Researcher: The surface this nanobody covers runs from a cysteine-bearing region across an exposed strand of its target, a bacterial YgiT-type zinc finger.

The target sequence is: MKCPICKHGNTHQGVASITLERGSSTMMFKNVPAEVCENCGEAYHDAKITRSLLEQANQAAQHGVELDVRRYATA

The starting nanobody is: QVKLEESGGGSVQAGGSLRLSCAASGHISSIYSMGWFRQVPGKEREGVARIRSGGGSTWYADSVRDRFTISQDNAKNTVYLQMNSLKLEDTAIYYCTLLEWDPDGGTILERVWGQGTQVTVSS

Backbone model:
Amino acid sequence: MKCPICKHGNTHQGVASITLERGSSTMMFKNVPAEVCENCGEAYHDAKITRSLLEQANQAAQHGVELDVRRYATA
Amino acid sequence: QVKLEESGGGSVQAGGSLRLSCAASGHISSIYSMGWFRQVPGKEREGVARIRSGGGSTWYADSVRDRFTISQDNAKNTVYLQMNSLKLEDTAIYYCTLLEWDPDGGTILERVWGQGTQVTVSS
């Protein structure tokens, strides 16, 4: 797709990490599928994926996790 | 509102090094990414490097890969661009940028730009 931020490049499939903070809890998710802009490198995630990761971060915070790093997995 | 302040630009001979800094101040929401663009007069602005918040994924333009390194401080409010093995074609105005987002809605909220800092590489 055309990059919505720089408006000059097209995006291509790739991966990027997301860090989500909830109070004192920090969750990093690695290898998350993304569309990555060829011109500026900005990465965009599907809203369904972002919503799922946020739910995981909320659950981790409720269980007292202060810091965790996870790899994204589809199955 | 968020304000970006760049520093570290200047003149250097080819093969030399410079380190750019960009400090964000003001009310900072959740940061999606920080990064650098550059522009040579008469050409389109191009991305140079980008780092995802929390010391995550980095991205580099092919023309600077392995010569430039982007990093972020522990507070996540400052990014650095270490520029090594500088070439004449690296001469440009370098702009710092920051993207804010609302992770609850998955919405990118605001892009902030610095005023730019000149980097000049000479033979």
């Amino acid at each position: 797709m055309k990059c919505p931020i720089c408006k000059h490049g097209n995006t291509h499939q790739g991966v990027a990490s997301i860090t989500l903070e909830r109070g004192s809890s920090t969750m990093m998710f690695k290898n998350v599928p993304a569309e990555v802009c060829e011109n500026c490198g900005e990465a965009y995630h599907d809203a369904k994926i972002t919503r799922s990761l946020l739910e995981q971060a909320n659950q981790a915070a409720q269980h007292g996790v202060e810091l965790d790093v996870r790899r994204y997995a589809t199955a | 509102q968020v304000k970006l302040e760049e520093s570290g630009g200047g003149s250097v001979q080819a093969g030399g090094s410079l380190r750019l800094s960009c400090a964000a101040s003001g009310h900072i929401s959740s940061i999606y990414s920080m990064g650098w663009f550059r522009q040579v007069p008469g050409k389109e602005r191009e991305g140079v490097a980008r780092i995802r918040s929390g010391g995550g994924s980095t991205w580099y333009a092919d023309s600077v890969r392995d010569r430039f390194t982007i990093s972020q401080d522990n507070a996540k409010n400052t990014v650095y661009l270490q520029m090594n093995s500088l070439k004449l074609e690296d001469t440009a105005i370098y702009y710092c940028t920051l993207l804010e987002w609302d992770p609850d809605g998955g919405t990118i909220l605001e892009r902030v730009w610095g005023q730019g800092t000149q980097v000049t590489v000479s033979s």

How should I read the comparisons?

Modeller: Every structure and binding outcome here is a computer prediction, with nothing measured. Each variant is compared with the template, the best design so far. Numbering runs sequentially along each chain, without an antibody scheme.

Researcher: In the binder's CDR2, Gly55 just grazes target Met28. What does G55Y do?

Modeller: Predicted affinity decreases, and no reliable binding pose emerges. The loop may need glycine's flexibility or lack room for a ring.

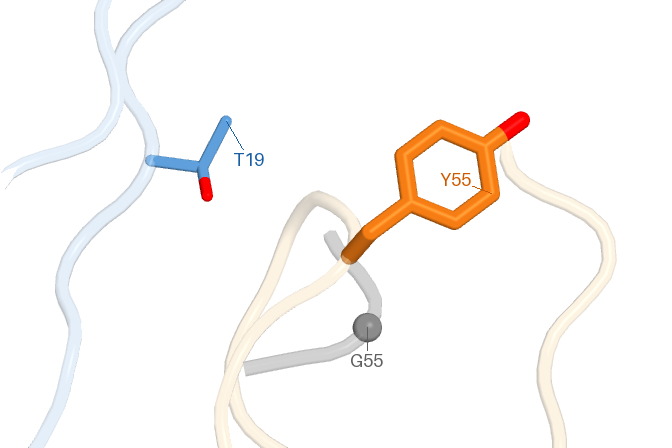
G55Y is shown near target Thr19, with the old side chain gray, the new one orange and target residues blue. These views use one predicted model apiece and draw its polar contacts as dashes; the text counts only contacts that most of the models share.

Researcher: CDR1's Tyr32 rests against target Glu42 and hydrogen-bonds to the target's Ala43 backbone. What about Y32R?

Modeller: That swap lowers predicted affinity. The binder's placement becomes uncertain, so no contacts explain why arginine fares poorly despite the nearby negative charge.

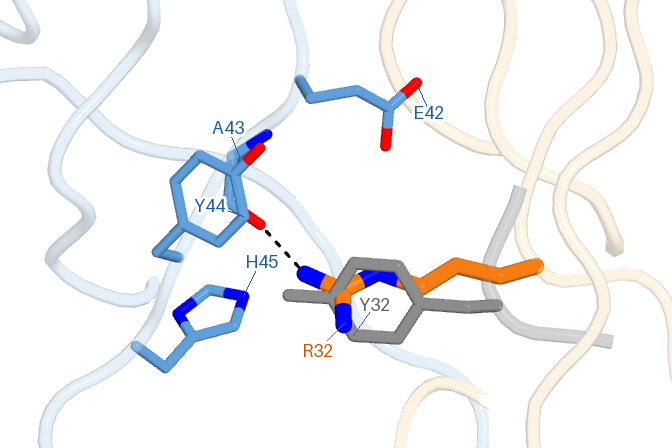
Y32R is shown with target Glu42, Ala43, Tyr44 and His45.

Researcher: In CDR2, Gly56 brushes target Ser17 and Met28, while Trp59 lies against target Asn39, Cys40 and Gly41. How do G56I and W59S fare together?

Modeller: Predicted affinity decreases sharply, with no dependable pose. Removing tryptophan's broad face could cost packing, and isoleucine could strain the turn, but their effects cannot be separated.

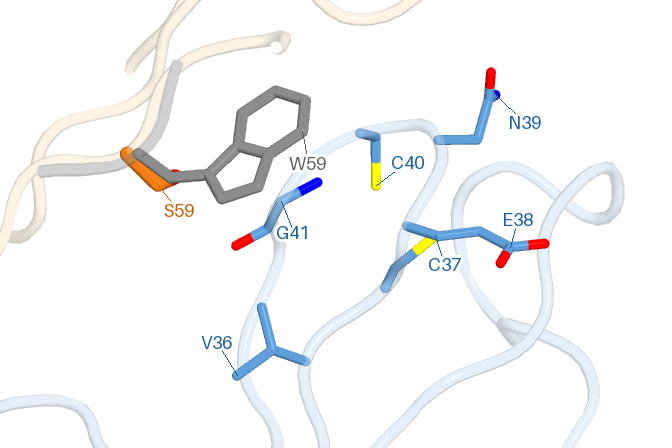
W59S is laid onto the earlier design's pose, beside target Val36 through Gly41.

Researcher: CDR2's Arg52 hydrogen-bonds to target His45, and CDR3's Ile108 leans on target Tyr44. What happens with R52Y plus I108F?

Modeller: There is a large decrease in predicted affinity, and the complex cannot be modelled confidently. Either new ring might fit badly, or arginine's hydrogen bonding may be missed.

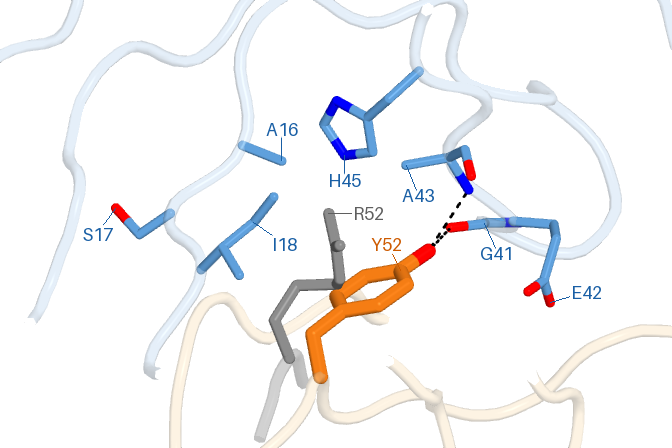
R52Y is shown amid target residues including Ala16, Ser17, Ala43 and His45.

Researcher: Arg111 in CDR3 sits against target Ile5. What does R111Y give?

Modeller: Predicted affinity increases, and this variant becomes the template. Tyr111 still meets target Ile5, a hydrophobic partner that plausibly prefers an uncharged ring. Elsewhere, binder Arg50 trades its hydrogen bond to the target's Gly41 backbone for packing and a salt bridge with target Glu42, while binder Ile108 leaves target Tyr44.

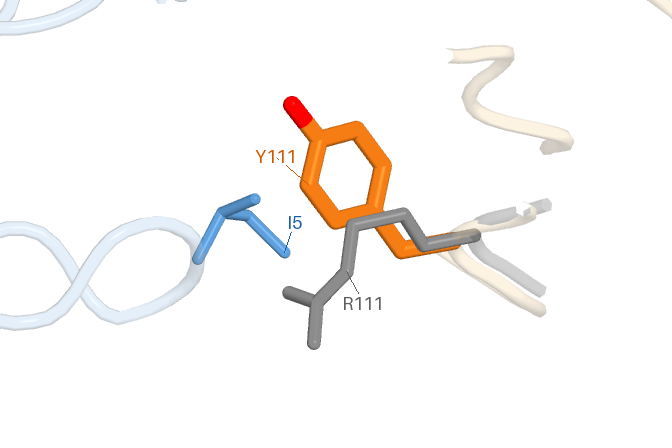
R111Y is shown beside target Ile5.

Researcher: CDR2's Ser57 touches target Ala16 and hydrogen-bonds with target Ser17 through both backbone and side chain. And S57T?

Modeller: Predicted affinity is essentially unchanged, so the template keeps serine. Threonine makes the same contacts, presumably because it retains the hydroxyl.

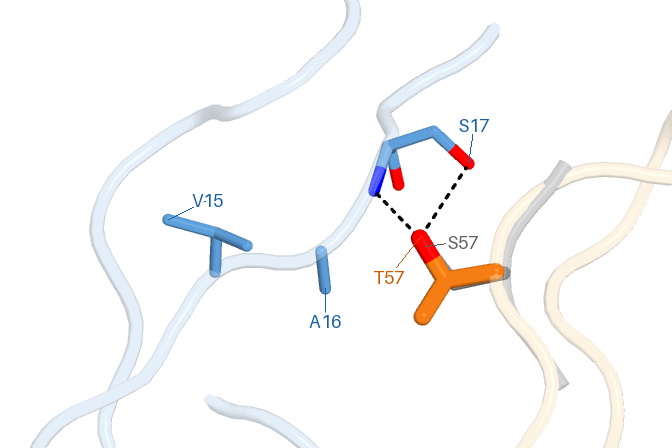
S57T is shown with target Val15, Ala16 and Ser17.

Researcher: The backbone of Ser53, also in CDR2, hydrogen-bonds to target Thr19. How does S53V compare?

Modeller: It decreases predicted affinity. Valine holds no lasting target contact, although binder Arg50 gains a hydrogen bond to the target's Cys40 backbone. A branched side chain may keep the loop from approaching the strand.

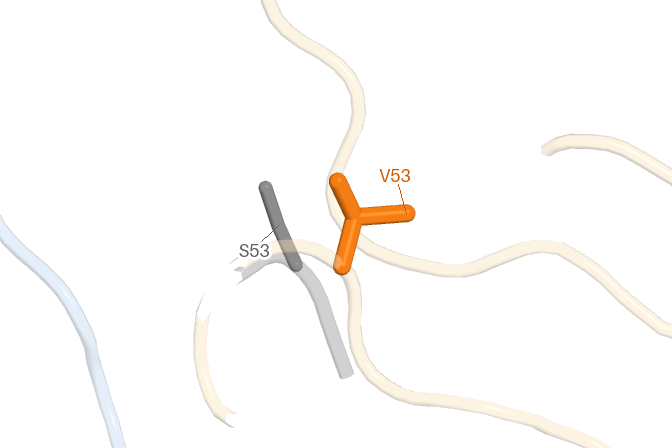
S53V is shown with no target residue close enough to draw.

Researcher: CDR3's Trp101 covers target Ile18, Leu20 and Thr50. What follows from W101S?

Modeller: Predicted affinity goes down. Serine finds no steady partner, and binder Asp104 loses its salt bridge to target Arg22. A small polar residue may support this loop poorly beside a largely hydrophobic patch.

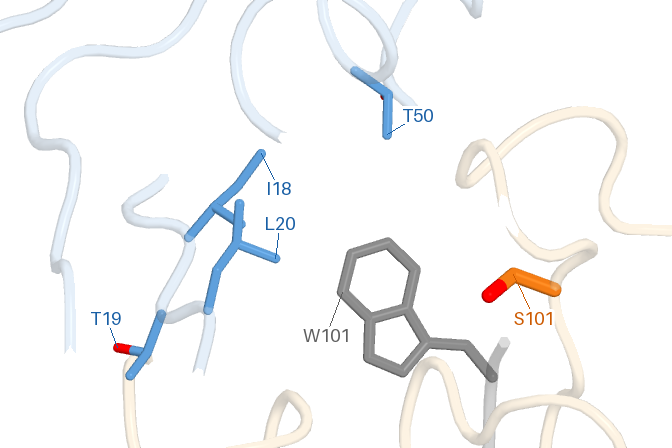
W101S is shown with target Ile18, Thr19, Leu20 and Thr50.

Researcher: CDR2's Arg50 lies along target Glu42 and pairs with its charge. What about R50L?

Modeller: The decrease in predicted affinity is steep, and no trustworthy pose remains. Leucine cannot form the salt bridge, which suggests that the charge pairing matters.

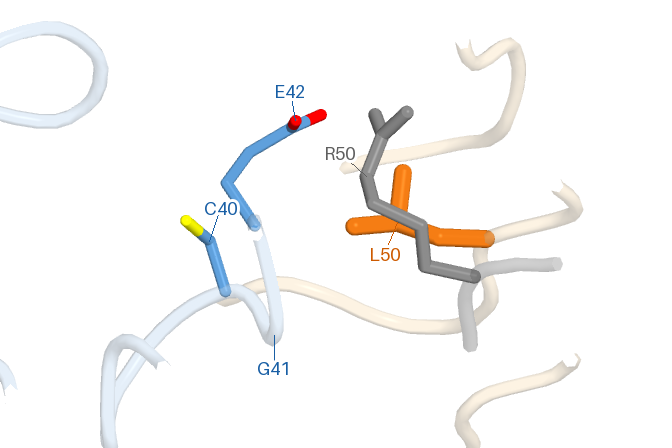
R50L is shown with target Cys40, Gly41 and Glu42.

Researcher: Back in CDR3, Tyr111 contacts target Ile5. What does Y111P do?

Modeller: Predicted affinity decreases, so tyrosine stays. Proline still touches target Ile5, and binder Ile108 regains target Tyr44, but binder Ser57 loses its packing with target Ala16 and its backbone hydrogen bond to target Ser17. Proline's constrained backbone may shift how the whole nanobody sits.

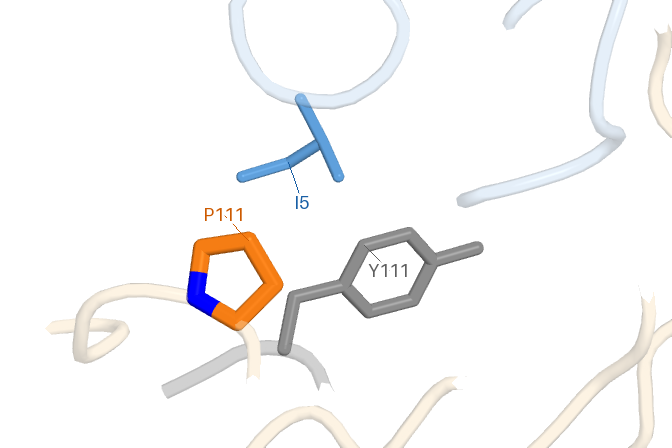
Y111P is shown beside target Ile5.

Researcher: Leu99 in CDR3 presses against target Glu42. How does L99E fare?

Modeller: Predicted affinity falls substantially, leaving the pose unresolved. The likely cause is repulsion between the new carboxylate and the target's glutamate.

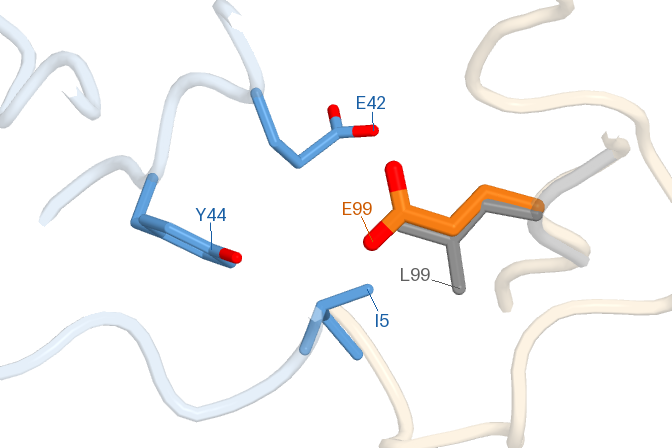
L99E is laid onto the earlier design's pose, with target Ile5, Glu42 and Tyr44.

Researcher: Suppose S57T comes with W101L. Binder Ser57 contacts target Ala16 and Ser17, and binder Trp101 contacts target Ile18, Leu20 and Thr50.

Modeller: Together they increase predicted affinity, and both enter the template. Thr57 keeps serine's contacts, while Leu101 only skims target Ala43. Binder Ile31 and Pro103 now cover target Ile18 and Leu20, respectively, and binder Arg52 hydrogen-bonds to the target's Ala43 backbone. Binder Tyr32 lets go of target Glu42 and Ala43, and binder Asp104 of target Arg22.

Since S57T alone is neutral, a smaller but still hydrophobic residue at 101 may let the loops repack, though it could depend on threonine's presence.

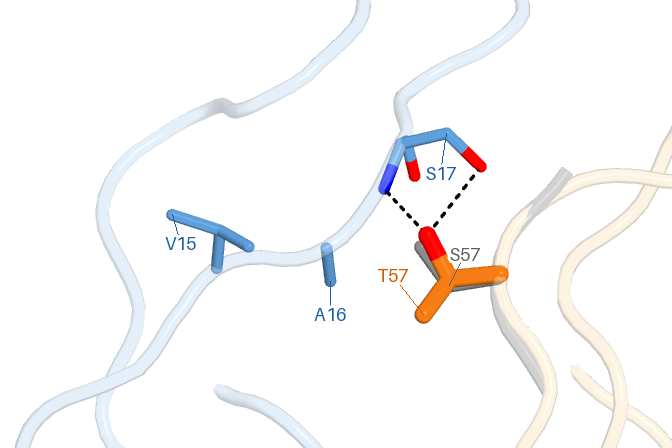
S57T, from the paired swap, is shown with target Val15, Ala16 and Ser17.

Researcher: CDR1's Ile31 now rests on target Ile18, and CDR2's Gly55 still grazes target Met28. What about I31V with G55R?

Modeller: Predicted affinity decreases greatly. Val31 only brushes target Ile18 and Leu20, Arg55 scarcely reaches target Met28, and binder Asp104 loses the template's salt bridge to target Arg51. Thinner hydrophobic packing could contribute, as could replacing glycine, which would agree with G55Y. Neither swap is isolated here.

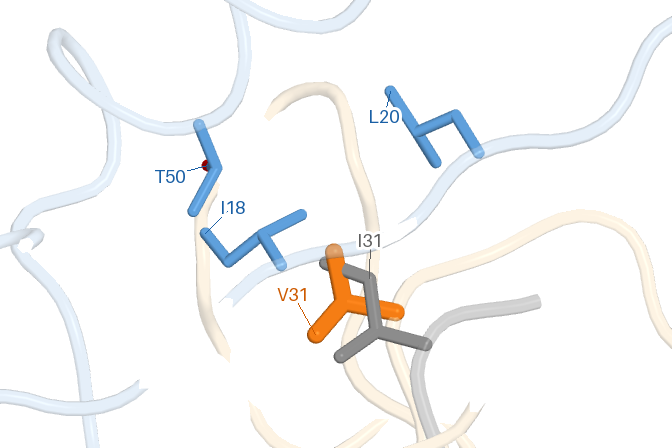
I31V is shown with target Ile18, Leu20 and Thr50.

Researcher: CDR3's Gly105 hydrogen-bonds through its backbone to target Thr50. What comes of G105N?

Modeller: Predicted affinity holds about level, and the template keeps glycine. Asparagine lightly touches target Ala47 and Thr50. Binder Ile31 gains packing on that threonine, and binder Asp104 exchanges its salt bridge with target Arg51 for a backbone hydrogen bond. The gains and losses may cancel.

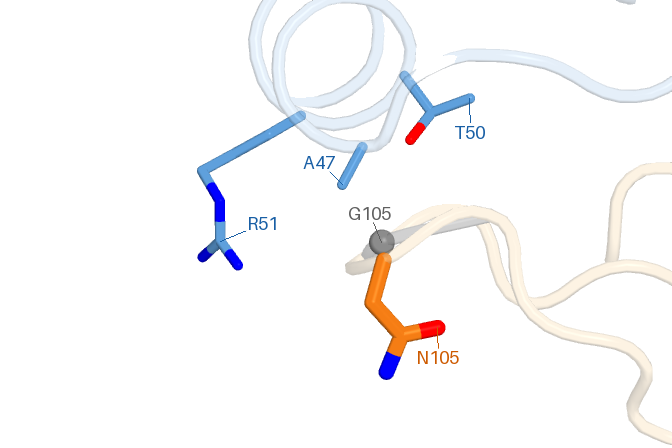
G105N is shown with target Ala47, Thr50 and Arg51.

Researcher: Its CDR3 neighbour Gly106 also makes a backbone hydrogen bond to target Thr50. And G106S?

Modeller: This variant shows a decrease in predicted affinity. Serine hydrogen-bonds to the target's His45 backbone and touches target Ala47, but binder Pro103 leaves target Leu20 and binder Gly105 loses its bond to target Thr50. The new contacts seem to come at the expense of the loop's fit.

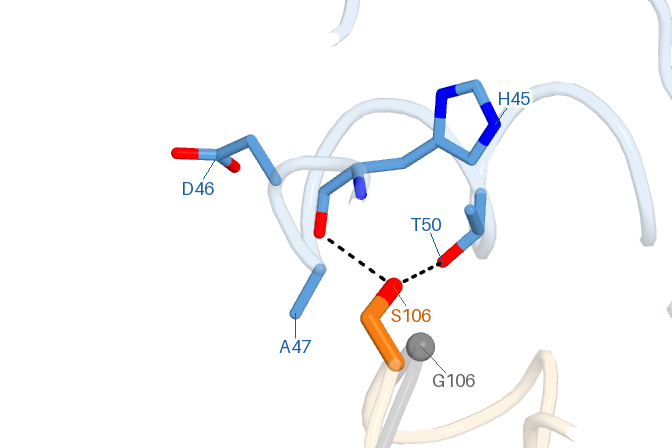
G106S is shown with target His45, Asp46, Ala47 and Thr50.

Researcher: CDR2's Ser53 still has its backbone hydrogen bond to target Thr19. What does S53G do?

Modeller: Predicted affinity increases, and the swap is kept. Glycine preserves that bond, and binder Ile31 adds contact with target Thr50. Taken with S53V, this suggests that the backbone does the work here, and that less bulk or more flexibility helps it settle.

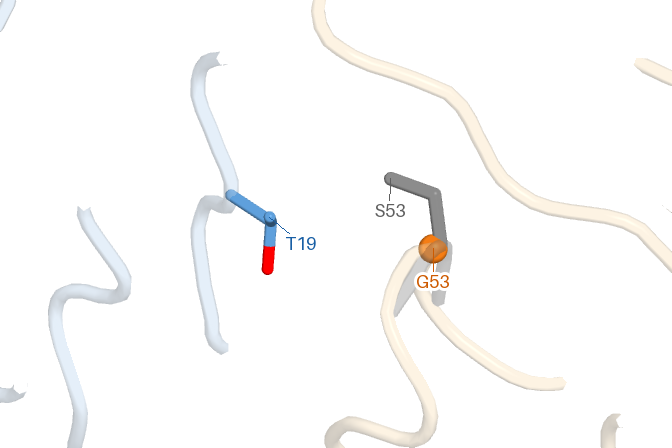
S53G is shown beside target Thr19.

Researcher: Which design is best overall?

Modeller: The one carrying S53G, S57T, W101L and R111Y. Its predicted affinity is far above the starting design's, and its interface is modelled confidently.

Its sequence is: QVKLEESGGGSVQAGGSLRLSCAASGHISSIYSMGWFRQVPGKEREGVARIRGGGGTTWYADSVRDRFTISQDNAKNTVYLQMNSLKLEDTAIYYCTLLELDPDGGTILEYVWGQGTQVTVSS

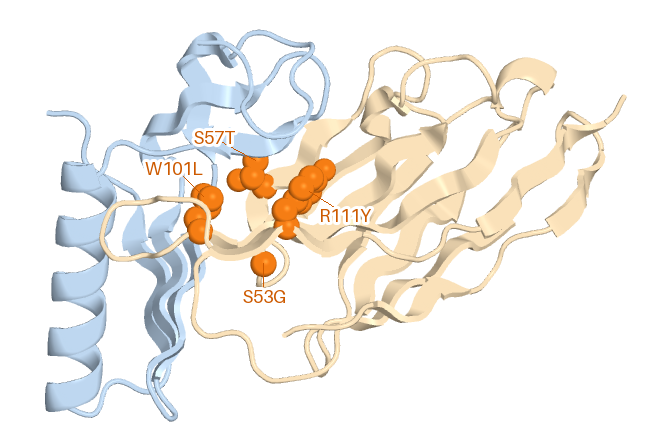
The whole final complex is shown with the target pale blue, the binder pale orange and side chains that differ from the start as orange spheres.

Researcher: What does this target want from a binder?

Modeller: Around target Glu42, the predictions favor a positive Arg50 and a nonpolar Leu99 on the binder. The target's cysteine region takes aromatic cover from binder Phe37 and Trp59, and target Ile5 suits binder Tyr111.

Along the target strand, they favor glycine at binder position 53 and serine or threonine at 57, with binder Arg52 hydrogen-bonding nearby. Binder Ile31 and Pro103 cover target Ile18 and Leu20 when Leu101 accompanies Thr57. At the target helix, CDR3's backbone bonds to target Thr50, and binder Asp104 pairs with target Arg51.

On the binder, the predictions disfavor leucine at 50, negative charge at 99, valine at 53, arginine at 32, serine at 101 or 106, proline at 111 and bulk at 55. The evidence for keeping Ile31, Arg52, Gly56, Trp59 and Ile108 is less direct, because each changes only in a paired swap.